Mutating a minibinder against a Neisseriaceae cytochrome c

The target was cytochrome c from Neisseriaceae: MLQQTINNKIKGHTMKKHFLTTLCFCLIAGLAHADAGDIKARQQYMKEWRGLNKKMGDILKKHNTASFPTDSFAALAAQLNETANEPWQHYNAGSDGAGSDASADVWRKPQEFQAAIKRFNAAASALDQAAKSGNYDAVKTAFDKVGQSCKACHQSFKQ

The starting minibinder was: SEEKAERLRSLLASAREQAEKPEFDGEVMKELVGEVVALSDEPDEEEQAIASEVRKAIRKTLRSGLEAGVDEEEVDALLDELI

Computed backbone of the complex, before any changes:
Amino acid sequence: MLQQTINNKIKGHTMKKHFLTTLCFCLIAGLAHADAGDIKARQQYMKEWRGLNKKMGDILKKHNTASFPTDSFAALAAQLNETANEPWQHYNAGSDGAGSDASADVWRKPQEFQAAIKRFNAAASALDQAAKSGNYDAVKTAFDKVGQSCKACHQSFKQ
Amino acid sequence: SEEKAERLRSLLASAREQAEKPEFDGEVMKELVGEVVALSDEPDEEEQAIASEVRKAIRKTLRSGLEAGVDEEEVDALLDELI
């Protein structure tokens, strides 16, 4: 509609300039919309993970080797592992605006950010494997490593 | 909501005031963390922006507390809640 109105008015070079101006406006609006959407999406994953980690921690605190509810714990660990890669697609360069908790180092130190992600992914995968084994002590160790990976990443990349 | 945004602005002022104090007050920091978490449930864009500024001020204070010798376990518990 707006694109069509501009196209109807313009032929040749002038049409390209108006189309480009309209395209730039749409891109700016799209980036602003994507910025807010990216921030919300990655924070929603973090909220989900906080809930999963609380439930798993409560189970481990409440139980022992003999009473450990292997199947229900394994479901929680699987949900963490299955979503472990989802937030990172939402760290686009334009998503550093108002509302973001991400420090500039996410984008200034991309190799270090990727290393933190790999550490978290490895910890989440190890917890998933330990949970499937049903070994309470192995699960406790793996869950502690997940917590350590979360803390280290947040210390370096949350402002 | 306007009410939530106003409450978050008040909380931001309180969080920034704590960051300027020379000593760490663990009970005040616990209250600030609890309040920002409660007010961050399903925020609109304005609320999200203010809440992010509140969390930033709180993290700065908590990290300064670690450098000043405040109990690491206490600081870590508050940072974990602030996710």

All structures and binding changes here were computed, and none was checked by measurement.

The first step was p.Arg63Lys, in the binder's third helix, and the predicted call was a loss. Arg63 had hydrogen-bonded to the backbone of target His154 and Lys158, whereas lysine held no lasting contact. The charge was unchanged, so arginine's reach and multiple hydrogen-bond donors probably mattered. The starting design remained the parent, the best design so far.

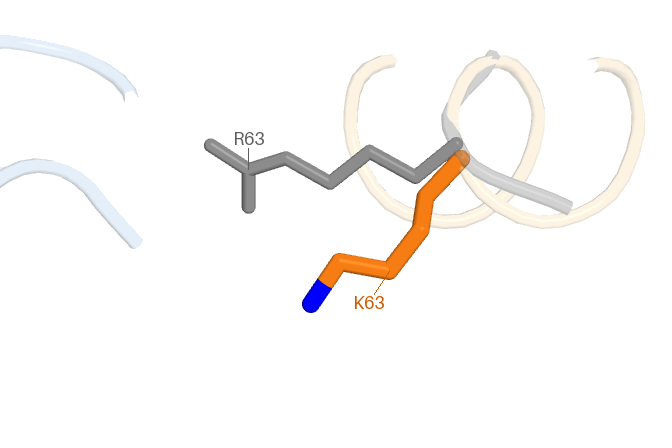
The p.Arg63Lys site, with the old binder laid onto the new pose, the old side chain gray and the new one orange; target residues, blue in close-ups, were too distant to be drawn. These views use one predicted model apiece and draw its polar contacts as dashes; only those that persist from model to model count as bonds in the text.

The p.Glu45Met variant, also in helix 3, was a drop, predicted to bind worse. Methionine rested against target Ala36 as glutamate had, but the pose shifted and binder Asp76 lost its packing and salt bridge with target Lys151. The cost may have come from that distant loss.

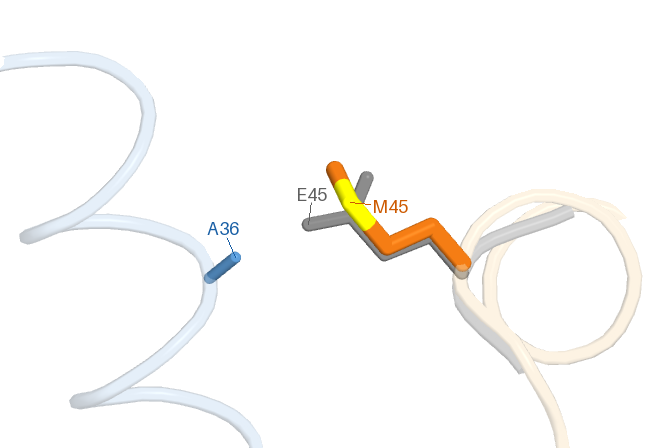
The p.Glu45Met mutation beside target Ala36.

The p.Arg59Tyr variant was predicted to bind far worse and was discarded. From helix 3, Arg59 had formed a salt bridge with target Asp101, hydrogen-bonded to the Gln159 backbone and lain against Lys158 despite their like charges. The variant could not be placed reliably, plausibly because a neutral ring could not replace that network.

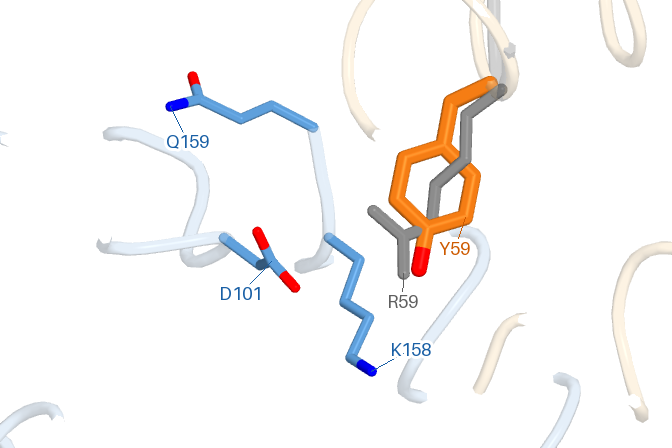
The p.Arg59Tyr variant laid onto the parent's pose, with target Asp101, Lys158 and Gln159.

The p.Asp76Tyr change, in helix 4, hurt predicted binding and was left behind. Tyrosine still leaned on target Lys151 and added a hydrogen bond to Gln155, but it gave up aspartate's salt bridge with Lys151. The charge pair was apparently worth more than the new bond.

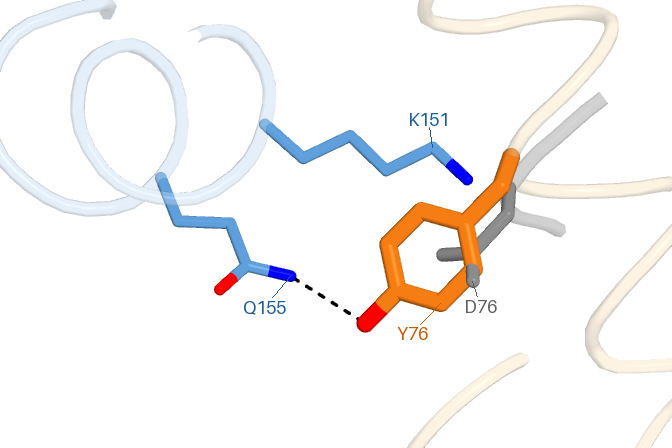
The p.Asp76Tyr mutation with target Lys151 and Gln155.

For p.Ala49Gly, the computed call was a large loss, so the parent stayed. Ala49, in helix 3, had sat against Ala98 in a target loop, and the glycine variant had no dependable pose. Removing the methyl group probably cost that nonpolar contact, and glycine's flexibility may also have weakened the helix.

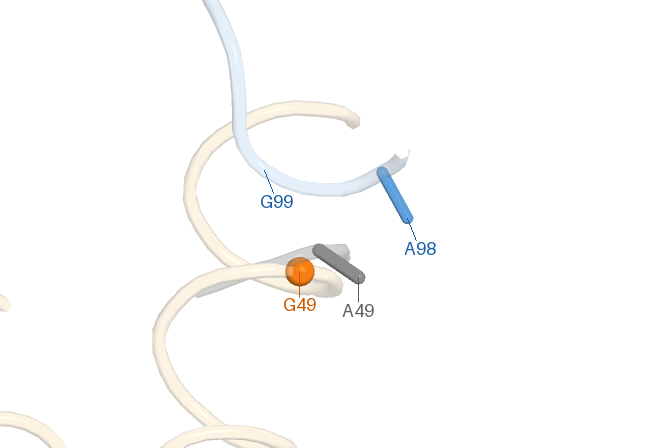
The p.Ala49Gly mutation near target Ala98 and Gly99.

The p.Ile83Val variant, at the binder's C-terminus, was a keeper, predicted to bind better. Isoleucine had touched target Met46 and Arg50, while valine touched Met46 and His154. The shorter nonpolar side chain may have fitted more easily between those target helices. This became the parent.

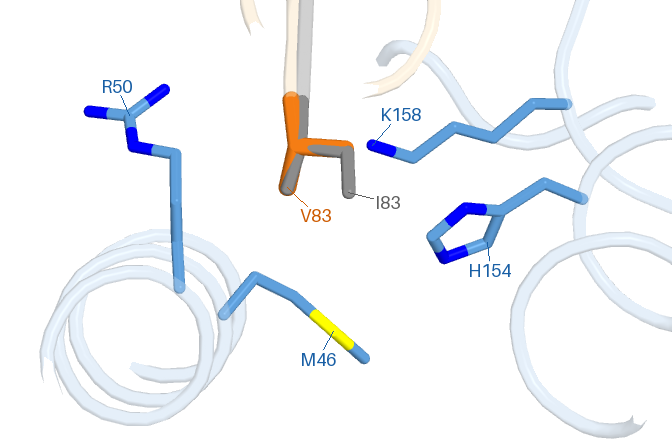
The p.Ile83Val mutation among target Met46, Arg50, His154 and Lys158.

The p.Glu45Ala variant was predicted to bind about as well as the parent and was not kept. Alanine gave up glutamate's contact with target Ala36 at no clear cost. That contact therefore looked dispensable, which fitted the idea that methionine had hurt by moving the pose.

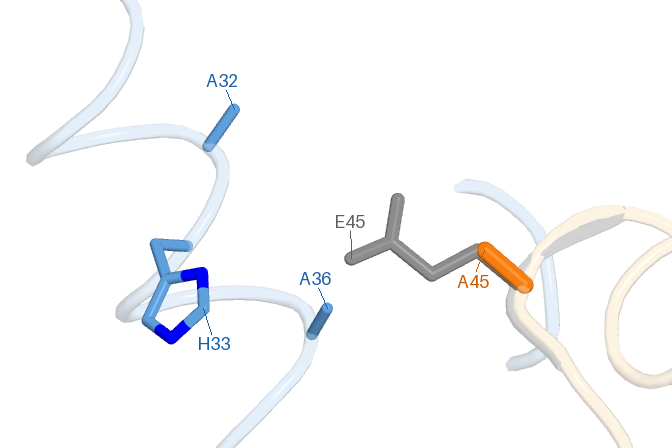
The p.Glu45Ala mutation near target Ala32, His33 and Ala36.

The p.Arg55Glu change badly hurt predicted binding and was rejected. Arg55, one helical turn from Arg59, had made the other salt bridge to target Asp101. No reliable pose emerged with glutamate, which presumably turned an attraction into a repulsion.

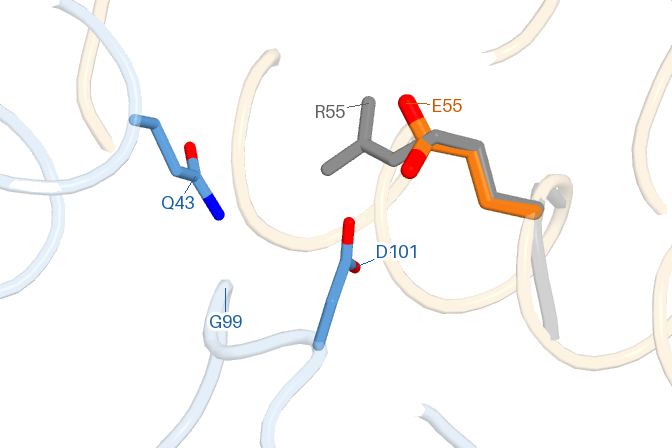
The p.Arg55Glu variant laid onto the parent's pose, with target Gln43, Gly99 and Asp101.

The next step combined p.Ser52Arg, p.Arg63Asn and p.Val83Tyr, and the predicted call was a large loss, leaving the parent in place. Ser52, in helix 3, had nestled against target Gly99 and hydrogen-bonded to Asp101 and the Ser100 backbone. Arginine there and tyrosine at 83 may have been too bulky, and asparagine too short for Arg63's backbone bonds. The pose was uncertain, and no single mutation could be blamed.

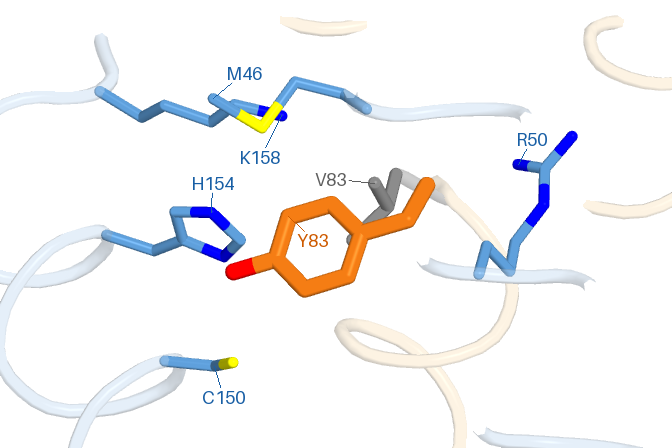
The p.Val83Tyr site, with the variant laid onto the parent's pose, among target Met46, Arg50, Cys150, His154 and Lys158.

The p.Asp80Met variant, in helix 4, was one to keep, with better predicted binding. Aspartate had only grazed target Arg50, whereas methionine settled against Cys150 and His154. Binder Lys56 also gained a hydrogen bond to the target Ser100 backbone. A long, flexible nonpolar side chain likely covered surface that the short acid had left unused. This became the parent.

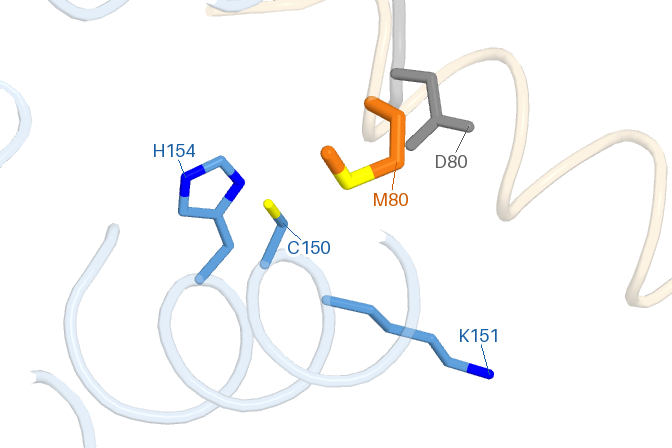
The p.Asp80Met mutation with target Cys150, Lys151 and His154.

The p.Ala49Ile variant was expected to bind about as well, so the parent did not change. Isoleucine met target Ala98 just as alanine had, while binder Lys56 lost its bond to the Ser100 backbone. Taken with glycine, this suggested that the site needed some nonpolar contact but gained little from extra bulk alone.

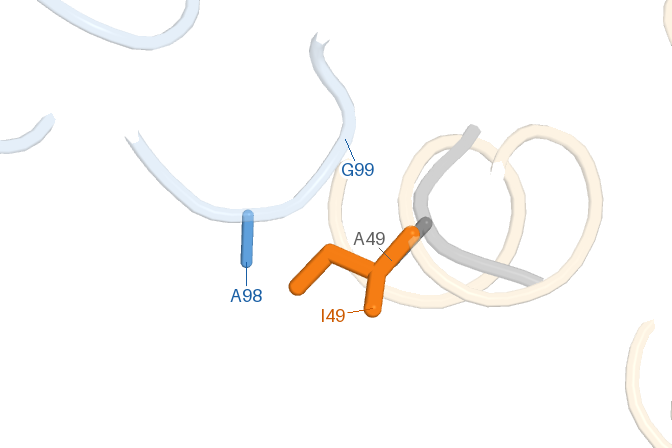
The p.Ala49Ile mutation near target Ala98 and Gly99.

Together, p.Arg59Lys, p.Arg63Leu and p.Glu81Ser sharply hurt predicted binding and were dropped. Glu81, in helix 4, had bonded to target Arg50 through its backbone, which serine could in principle also do. The two arginines were the likelier cause: lysine offered fewer hydrogen-bonding options toward target Asp101 and Gln159, and leucine's side chain none toward His154 and Lys158. With three mutations and no trustworthy pose, this remained an inference.

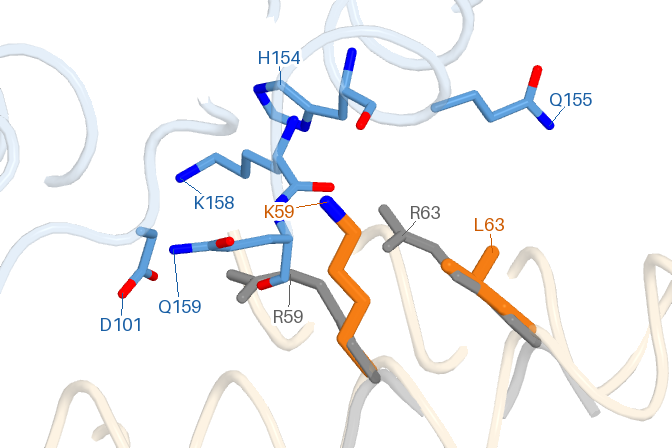
The p.Arg59Lys and p.Arg63Leu sites, with the variant laid onto the parent's pose, near target Asp101, His154, Gln155, Lys158 and Gln159.

For p.Val37Glu, p.Ser40Arg and p.Arg59His together, the computed call was a large loss, and none was kept. In helix 2, Val37 had only brushed target Arg50, and Ser40 had bonded through its backbone to Lys47. The variant had no convincing pose. Histidine, shorter and mostly uncharged, was a poor stand-in for Arg59 opposite target Asp101, though the other two mutations may have contributed.

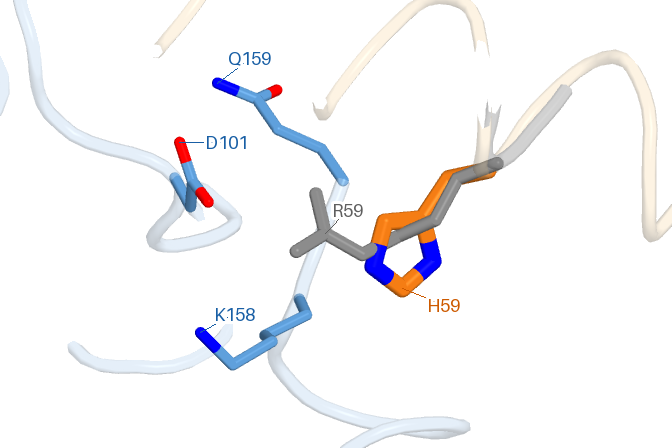
The p.Arg59His site, with the variant laid onto the parent's pose, near target Asp101, Lys158 and Gln159.

The variant carrying p.Asp41Glu, p.Gln48Glu and p.Ala49Ile was a keeper, predicted to bind better. Asp41, in a loop, had lost its original salt bridge to target Lys47 by this stage, and glutamate only just reached that lysine. In helix 3, Gln48 had lain against target Ile39 and Gly99, while glutamate merely skimmed them and Gln43. Ile49 kept the Ala98 contact, and binder Val83 gained a backbone hydrogen bond to target Gln43. These contacts did not clearly explain the gain. Since p.Ala49Ile alone had been neutral, the glutamates or the combination presumably mattered. All three entered the parent.

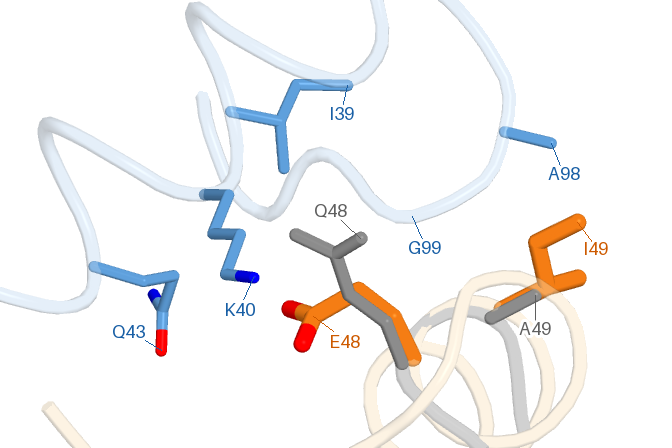
The p.Gln48Glu and p.Ala49Ile mutations with target Ile39, Lys40, Gln43, Ala98 and Gly99.

The combination of p.Ile49His, p.Arg55Gly and p.Glu81Gln was predicted to bind far worse and was discarded. It put a polar ring where Ile49 had met target Ala98, removed Arg55's salt bridge to Asp101, and altered the residue whose backbone had bonded to Arg50. No pose was reliable. Losing Arg55 was a plausible cause, given the earlier glutamate result, but it was not isolated here.

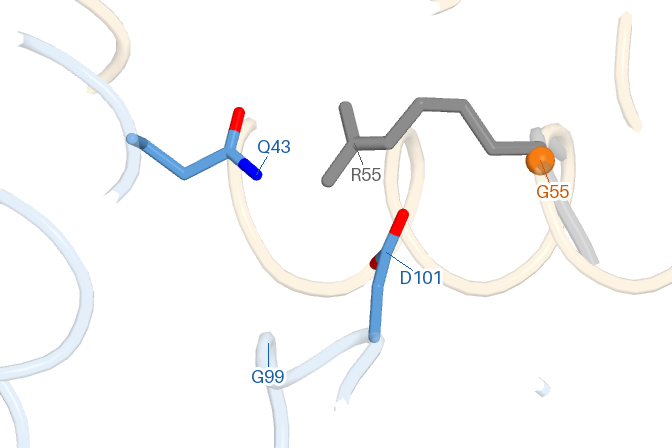
The p.Arg55Gly site, with the variant laid onto the parent's pose, near target Gln43, Gly99 and Asp101.

The best design overall carried p.Asp41Glu, p.Gln48Glu, p.Ala49Ile, p.Asp80Met and p.Ile83Val. It had a confidently modelled interface and was predicted to bind far better than the start: SEEKAERLRSLLASAREQAEKPEFDGEVMKELVGEVVALSEEPDEEEEIIASEVRKAIRKTLRSGLEAGVDEEEVDALLMELV

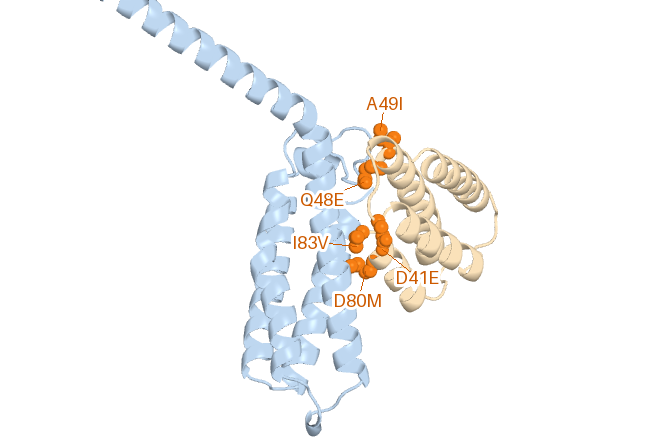
The whole final complex, with the target pale blue, the binder pale orange and the side chains that differ from the start as orange spheres.

For this target, the predictions favored three arginines along binder helix 3: Arg55 and Arg59 to pair with target Asp101, and Arg63 to reach the backbone of His154 and Lys158. Against the target's Ala98 to Asp101 loop, they favored alanine or isoleucine at binder position 49. The small, polar Ser52 also bonded to that loop, though it was never tested alone.

In helix 4, they favored an acid at 76 facing target Lys151, which binder Glu72 also paired with. Nonpolar side chains suited the binder's C-terminal end, with methionine at 80 against target Cys150 and His154, and the compact valine at 83 against Met46. Glutamates at 41 and 48 were supported only as part of a combination.

The predictions argued against replacing any of the three arginines, even with lysine at 63, and especially against an acid at 55. They also disfavored glycine at 49, methionine at 45, and trading the charge at 76 for an aromatic ring.